# Nanobody substitutions against a bacterial GIY-YIG domain-containing protein

Target, a bacterial GIY-YIG domain-containing protein: MEGKFFVYILQSESDGTYYVGYSGNPEKRLLIHNSSVDSWSSRKKPWRIIYKEEFTNRSDAIIREKEIKRQKSRKFIEKLILSIGDVV

Starting nanobody, numbered sequentially along the chain: QVQLVESGGGLVQPGGSLRLSCAASGFTLGLYAMTWVRQAPGKGPEWIAVIFGIVSKPRTDSTKGRFTISRDNAKNTLYLQMTSLKPEDTALYYCAKLNFLTLELDYRGPGTQVTVSS

Structure prediction before any mutation:
């Protein structure tokens, strides 16, 4: 079986900054972000996963990640998070 | 150490107004999605509204336009402003912290009773 792909969003627990990425293993990427010592992400740790969206192929995940990043808007991300509870 | 404590409930006449408060301690309320839920006798729990960041929205049509969720980050406190209260709004109201990934409630308070009766 081919692997799964995820678009994920992290939130900084220190200042609320959002980070958008894609990965086959978002939890592993989270550990890397939280163990880093040499970047802007290290100044904002700890991070936590607040959103995951699963895809069966890489190109759909990449398209989705770029769509979310293109918005460049915390309000958009916050609307996205609150829409997860919509079951319709 | 995480604690949520609701207040502001009570007995009110139909058409009246109340503001419920939810004081949070042990975490920064403004970093999380927060919700108000009500539990009436003989009914399942009903999600009223949610707030995250600068975005809020109602979760049920029965209170839409009458109930408004808000928060004050400086006081680490969540609010529910209720207007045009009806007998069917009688319930235990509690606030809760939403888990982003599971959409389950991580923590909830003990609740505050609202009774709407003439």
């Amino acid at each position: 079986m081919e692997g799964k792909f995820f678009v994920y969003i992290l939130q900084s627990e220190s200042d609320g900054t959002y980070y958008v990425g894609y990965s086959g293993n978002p939890e592993k990427r989270l550990l890397i972000h939280n163990s880093s010592v040499d970047s802007w992400s290290s100044r904002k740790k700890p991070w936590r996963i607040i959103y995951k969206e699963e895809f069966t192929n890489r190109s759909d995940a990449i398209i989705r990640e770029k769509e979310i990043k293109r918005q460049k808007s915390r309000k958009f991300i916050e609307k996205l998070i609150l829409s997860i509870g919509d079951v319709v | 150490q995480v604690q949520l404590v609701e207040s502001g409930g009570g007995l009110v006449q139909p058409g009246g107004s109340l503001r419920l408060s939810c004081a949070a301690s042990g975490f920064t309320l403004g970093l999380y999605a927060m919700t108000w839920v009500r539990q009436a006798p003989g009914k399942g729990p009903e999600w009223i509204a949610v707030i995250f960041g600068i975005v809020s929205k109602p979760r049920t049509d029965s209170t839409k336009g009458r109930f408004t969720i808000s928060r004050d980050n400086a006081k680490n406190t969540l609010y529910l402003q209720m207007t045009s209260l009806k007998p069917e709004d009688t319930a235990l109201y509690y606030c809760a912290k939403l888990n982003f990934l599971t959409l389950e409630l991580d923590y909830r308070g003990p609740g505050t009773q609202v009774t709407v009766s003439s």

All structures and binding effects here are computed estimates that would need to be confirmed by experiment.

## CDR2, CDR3 and the target's helix and strands

Trial 1 puts tyrosine in place of both Phe52 and Lys57 in the binder's CDR2. Phe52 nestles among target Tyr18, Ile50, Glu78, Ile81 and Leu82, while Lys57 hydrogen-bonds to the backbone of target Leu82 and forms a salt bridge with Asp86. The variant is predicted to bind much worse than the start. It has no reliable modelled placement, so burial of a hydroxyl and loss of the salt bridge are only possible causes.

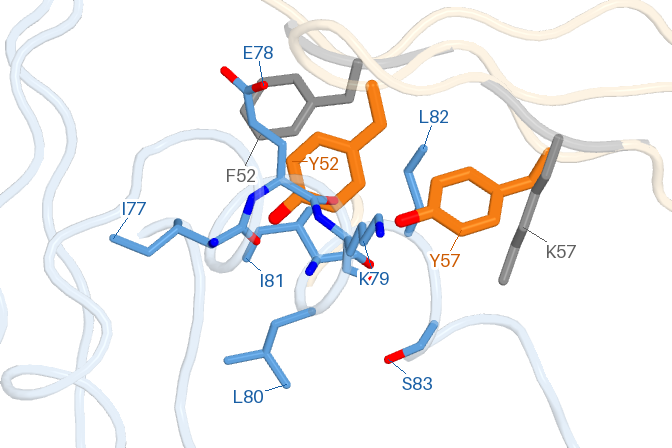
Tyrosines in place of Phe52 and Lys57, overlaid on the starting complex near target Glu78, Ile81 and Leu82, with old side chains gray, new ones orange and target residues blue. Dashes in these pictures mark polar contacts in a single prediction; some don't hold up in repeat predictions, and the text doesn't count them.

Trial 2 puts lysine in place of Gly53, which grazes target Glu78, and tryptophan in place of CDR3's Leu101, which rests on target strand residues Ile49, Tyr51 and Lys52. With these substitutions, the binder is expected to bind much more weakly. No dependable complex emerges; either larger side chain may be hard to accommodate.

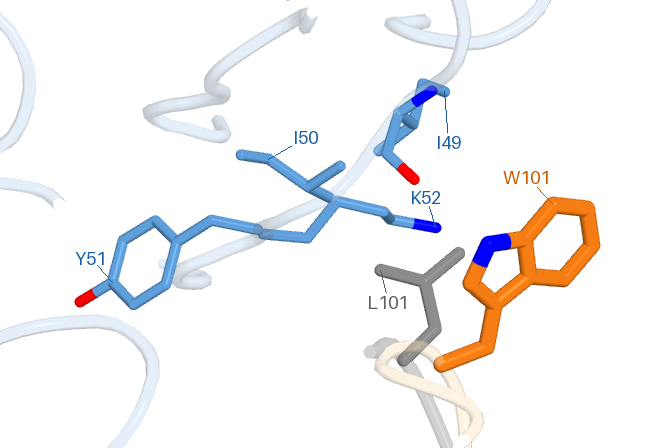
Tryptophan in place of Leu101, overlaid on the starting complex beside target Ile49, Tyr51 and Lys52.

Trial 3 tests valine in place of Ile51, which brushes target Leu82, and asparagine in place of Phe52, which bridges the target's helix and strands. The computation predicts greatly weakened binding. The new contacts are uncertain, but a small amide would probably fill the ring's largely nonpolar site poorly.

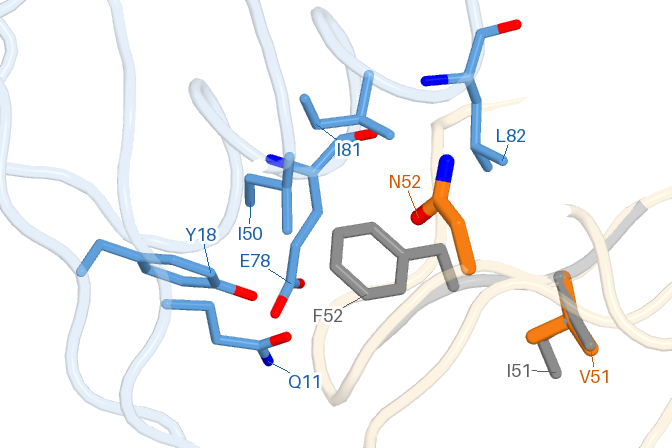
Valine in place of Ile51 and asparagine in place of Phe52, overlaid on the starting complex near target Tyr18, Ile81 and Leu82.

Trial 4 puts tyrosine in place of Val55, which sits against target helix residues Lys75, Glu78, Lys79 and Leu82. Against the incumbent, still the starting design, this is predicted to make a far poorer binder. The variant cannot be positioned with confidence, perhaps because the ring is too bulky to lie so close to the helix.

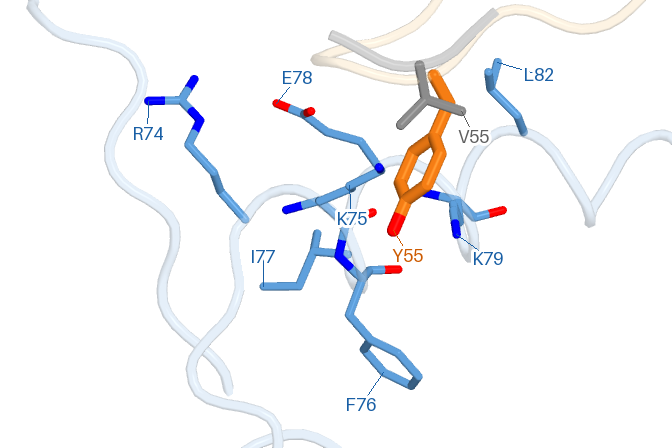
Tyrosine in place of Val55, overlaid on the starting complex beside target Lys75, Glu78, Lys79 and Leu82.

Trial 5 puts tryptophan in place of Leu103, a CDR3 residue touching target Ile84. This variant is predicted to bind much better and becomes the incumbent. Trp103 spreads across target Ile81, Leu82, Ile84, Gly85 and Val88, although binder Lys57 loses its hydrogen bond and packing with Leu82. The broad indole probably covers nonpolar surface around the helix end that leucine cannot reach.

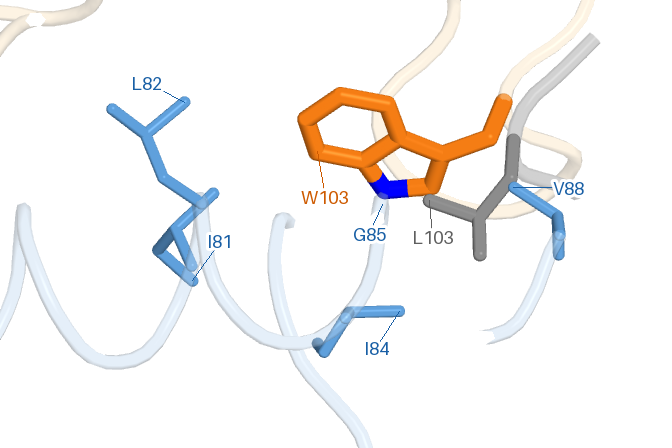
Tryptophan in place of Leu103, with target Ile81, Leu82, Ile84, Gly85 and Val88.

## CDR1 at target Arg48, and CDR2 along the helix

Trial 6 tests phenylalanine in place of Leu31 and arginine in place of Tyr32. In the incumbent, Leu31 touches target Gln11 and Glu13 and makes backbone hydrogen bonds with Gln11 and Arg48; Tyr32 lies against that arginine and hydrogen-bonds to it. With both changes, the binder is expected to bind worse.

Phe31 reaches target Glu13, Asp15 and Gly16 and keeps the backbone bond to Arg48, but loses Gln11. Arg32 brings its positive charge close to target Arg48, so repulsion and the lost hydrogen bonds may both contribute.

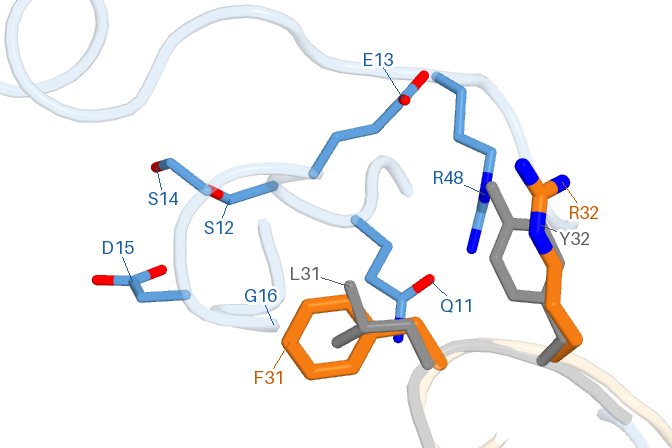
Phenylalanine in place of Leu31 and arginine in place of Tyr32, with target Gln11, Glu13, Asp15 and Arg48.

Trial 7 puts glutamate in place of Leu31 and phenylalanine in place of Tyr32, the same pair facing target Gln11, Glu13 and Arg48. Modelling predicts a large drop in binding and gives no trustworthy arrangement. Glutamate might be repelled by target Glu13, and phenylalanine lacks tyrosine's hydrogen-bonding hydroxyl.

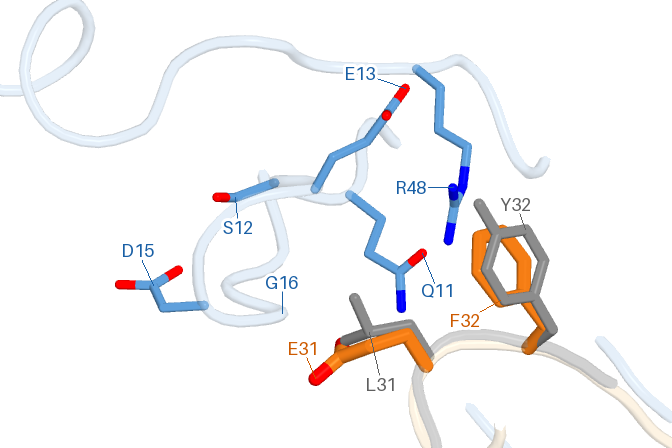
Glutamate in place of Leu31 and phenylalanine in place of Tyr32, overlaid on the incumbent near target Glu13 and Arg48.

Trial 8 puts leucine in place of Val50, which touches target Leu82, and asparagine in place of Ile54, which leans on target Lys75 and makes a backbone hydrogen bond with Glu78. Against the incumbent, the pair is predicted to give a better binder, and both substitutions are carried forward.

Binder Leu50 reaches target Gly85 as well as Leu82, and binder Lys57 again rests on Leu82. Asn54 keeps the backbone bond but leaves target Lys75. Fuller packing at position 50 or a polar side chain at 54 could explain the gain; this trial does not separate them.

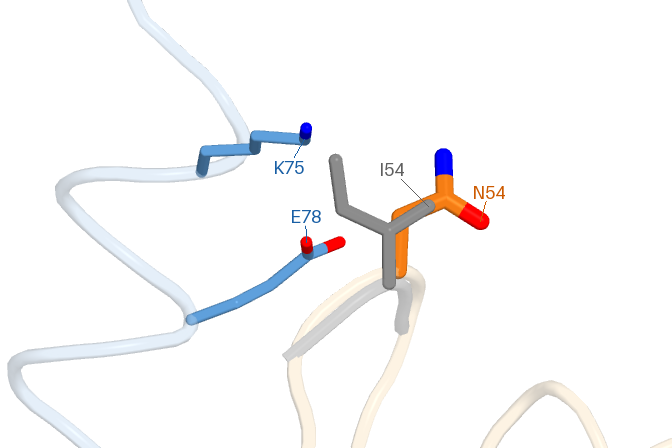
Asparagine in place of Ile54, with target Lys75 and Glu78.

Trial 9 tests valine in place of Leu31, next to target Gln11 and Glu13, and glycine in place of Val55, which lies on the helix from target Lys75 to Leu82. The variant is predicted to bind much worse. Its placement is unresolved, but glycine plausibly gives up helix packing and loosens CDR2, while valine shortens CDR1's reach.

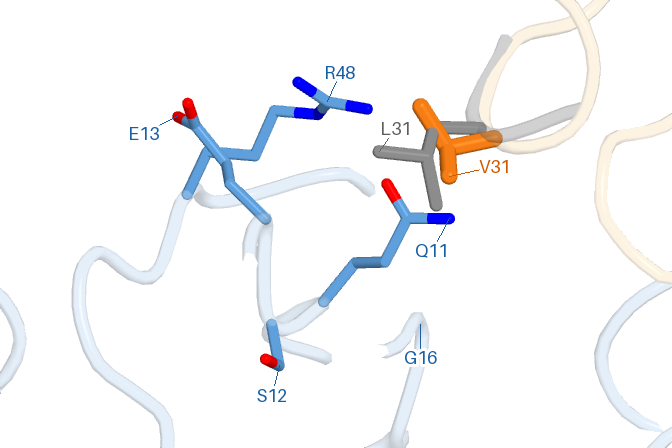
Valine in place of Leu31, overlaid on the incumbent near target Gln11, Glu13 and Arg48.

Trial 10 puts valine in place of Ser56, which only skims target Leu82. With this substitution, the binder is expected to bind about equally well, and the incumbent stays. Val56 makes no persistent contact with the target, so its added nonpolar surface probably goes unused.

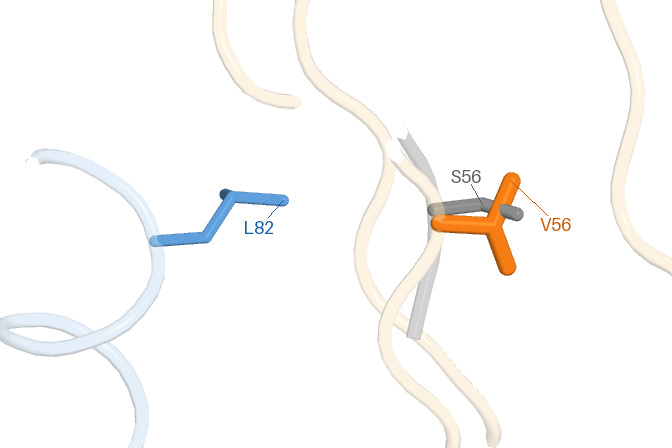
Valine in place of Ser56, with target Leu82.

Trial 11 puts tyrosine in place of Leu31, beside target Gln11 and Glu13, and arginine in place of Tyr32, a hydrogen-bond partner of target Arg48. The computation predicts much weaker binding. No reliable contacts can be read, though a bulky ring at 31 and like charges near target Arg48 would also fit trial 6.

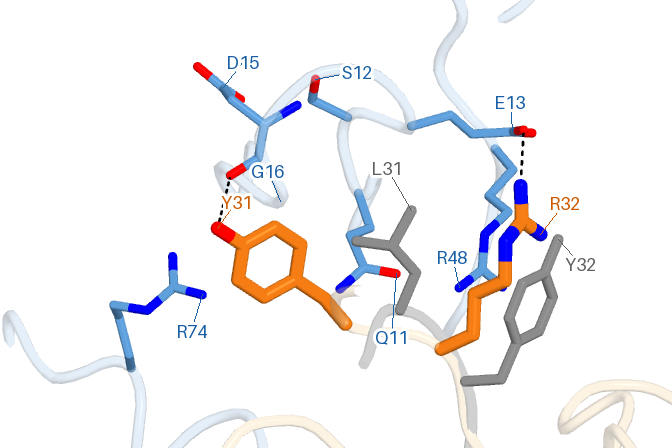
Tyrosine in place of Leu31 and arginine in place of Tyr32, with target Gln11, Glu13 and Arg48.

## The patch around target Ile81 and Leu82, and its rim

Trial 12 tests isoleucine in place of Ala33, a CDR1 residue with no lasting target contact, and threonine in place of Ser56, at the fringe of target Leu82. Against the incumbent, this is predicted to make a better binder, and both substitutions are kept.

Ile33 now meets target Ile81 and Leu82, while Thr56 remains marginal. Binder Phe100 gains contact with target Arg48, and Trp103 gives up target Ile81. The contacts suggest that isoleucine fills space over the nonpolar helix face, but neither substitution is tested alone.

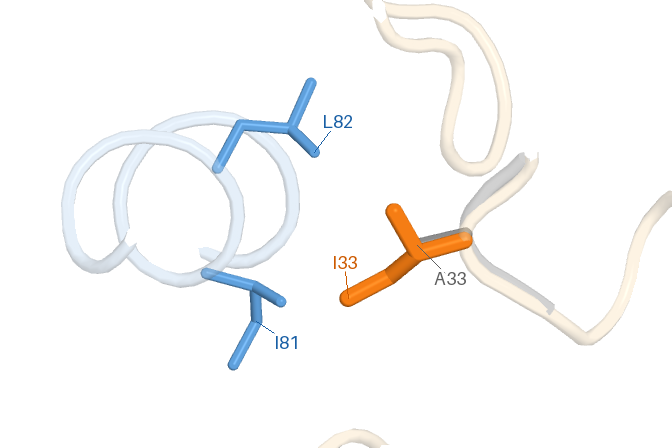
Isoleucine in place of Ala33, with target Ile81 and Leu82.

Trial 13 puts glutamate in place of Leu31, which touches target Gln11 and Glu13, and aspartate in place of Phe52, whose partners include target Glu78, Ile81 and Leu82. The variant is predicted to bind far worse. No convincing complex results; the new carboxylates could be repelled by target Glu13 and Glu78, and the ring's packing would be lost.

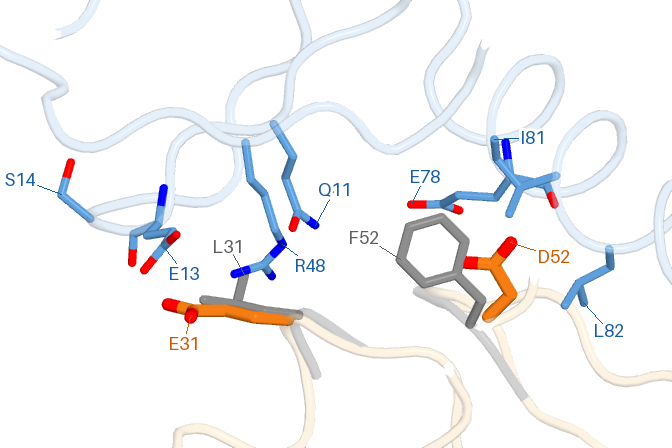
Glutamate in place of Leu31 and aspartate in place of Phe52, overlaid on the incumbent near target Glu13, Glu78 and Ile81.

Trial 14 starts from those same contacts, with serine in place of Leu31 and histidine in place of Phe52. With these changes, the binder is expected to bind much less well. Ser31 retains only the backbone bond to target Arg48, and binder Phe100 loses touch with that arginine. His52 hydrogen-bonds to target Tyr18 and stays on the helix, but no longer reaches target Ile50. The new bond apparently cannot offset the losses across both sites.

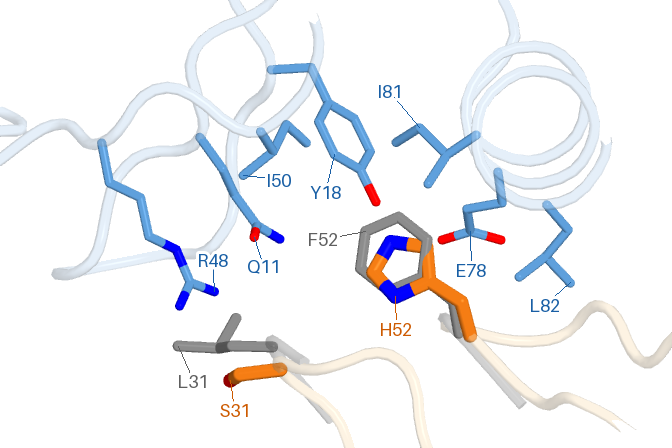
Serine in place of Leu31 and histidine in place of Phe52, with target Tyr18, Arg48, Ile50 and Glu78.

Trial 15 puts isoleucine in place of Val55, on target Lys75, Glu78, Lys79 and Leu82, and valine in place of Leu101, on target Ile49 and Tyr51. Modelling predicts weakened binding. Ile55 keeps the same helix partners, whereas Val101 has no stable hold on the target. The lost strand contact is the likelier cause, although crowding at 55 is not excluded.

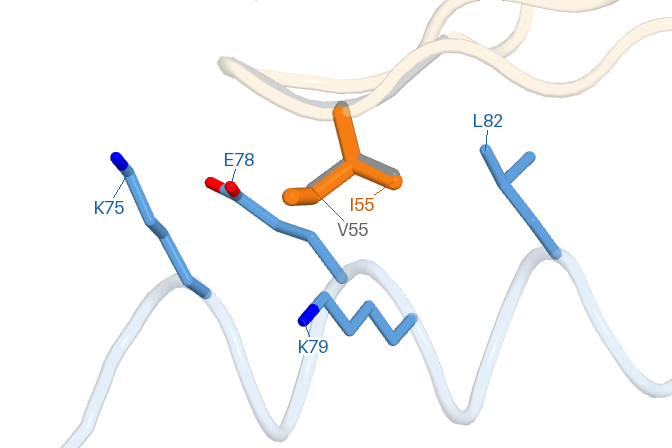
Isoleucine in place of Val55, with target Lys75, Glu78, Lys79 and Leu82.

Trial 16 tests isoleucine in place of Phe52, which spans the target's helix and strands, and tyrosine in place of Asn54, whose only contact is the backbone bond with target Glu78. Against the incumbent, the pair is predicted to leave a much poorer binder. Ile52 keeps target Glu78 and Leu82 but loses Tyr18, Ile50 and Ile81, while Tyr54 retains the bond and adds target Lys75. A branched aliphatic side chain seems unable to match the flat ring's reach.

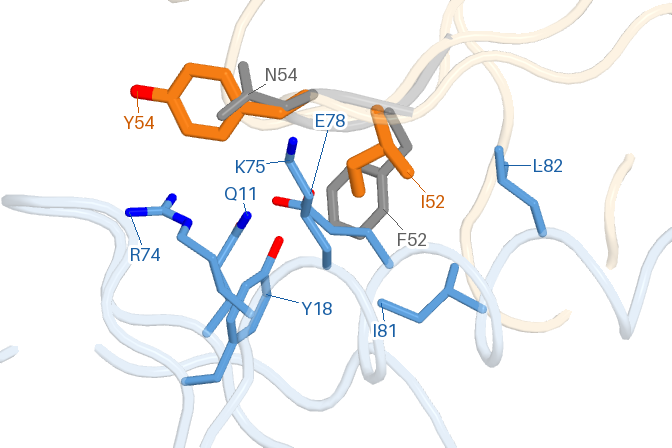
Isoleucine in place of Phe52 and tyrosine in place of Asn54, with target Tyr18, Lys75, Glu78 and Leu82.

Trial 17 puts valine back in place of Leu50, against target Leu82, and glutamate in place of Asn54, backbone-bonded to target Glu78. The variant is predicted to bind about the same, so the incumbent stays. Both contacts persist. Binder Arg59 gains contact with target Gly85 and a salt bridge with Asp86, while binder Ile33 loses target Leu82. These shifts may cancel, or both positions may simply be tolerant.

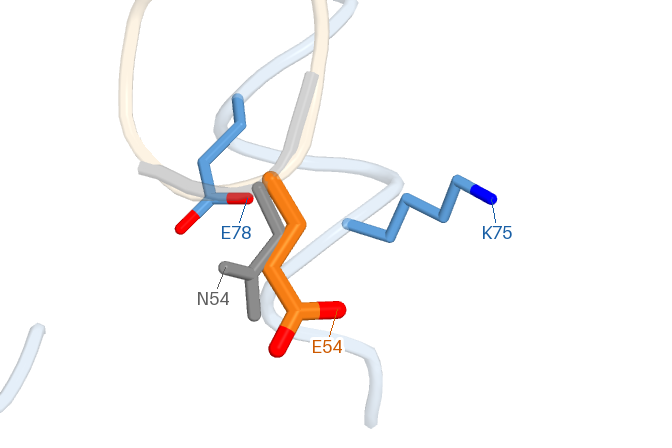
Glutamate in place of Asn54, with target Lys75 and Glu78.

## The whole interface

The best design overall comes from trial 12 and is predicted to bind much better than the start. It carries isoleucine in place of Ala33, leucine in place of Val50, asparagine in place of Ile54, threonine in place of Ser56 and tryptophan in place of Leu103, and its interface is modelled with confidence.

Final sequence: QVQLVESGGGLVQPGGSLRLSCAASGFTLGLYIMTWVRQAPGKGPEWIALIFGNVTKPRTDSTKGRFTISRDNAKNTLYLQMTSLKPEDTALYYCAKLNFLTWELDYRGPGTQVTVSS

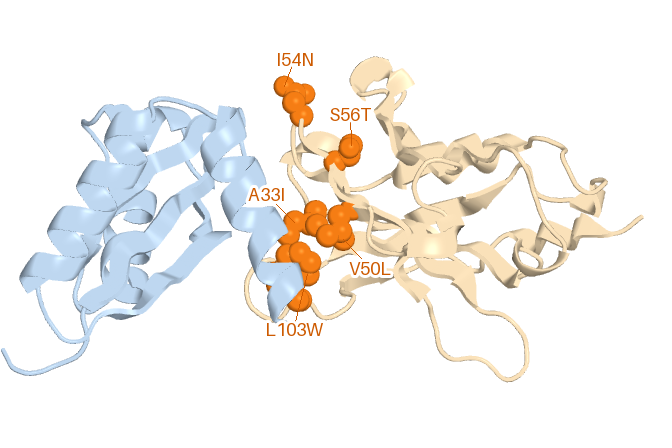
The final complex, with the target pale blue, the binder pale orange and side chains that differ from the start as orange spheres.

The predictions favor broad nonpolar coverage of the target helix around Ile81, Leu82 and Ile84. On the binder, the clearest evidence supports a large tryptophan at 103 and compact valine over tyrosine at 55. Paired substitutions point to phenylalanine at 52 to bridge helix and strands, isoleucine at 33 on the helix, and leucine at 101 to reach target Ile49 and Tyr51. Binder Leu31 and Tyr32 supply packing and hydrogen bonds around target Arg48, alongside Phe100, which is never varied. Binder Lys57 pairs with target Asp86, and positions 50, 54 and 56 appear to allow more choice.

The predictions argue against polar or smaller side chains at binder position 52, glycine or a bulky ring at 55, and a shorter side chain at 101. They also suggest avoiding a positive charge at 32 beside target Arg48 and a negative charge at 31 beside target Glu13.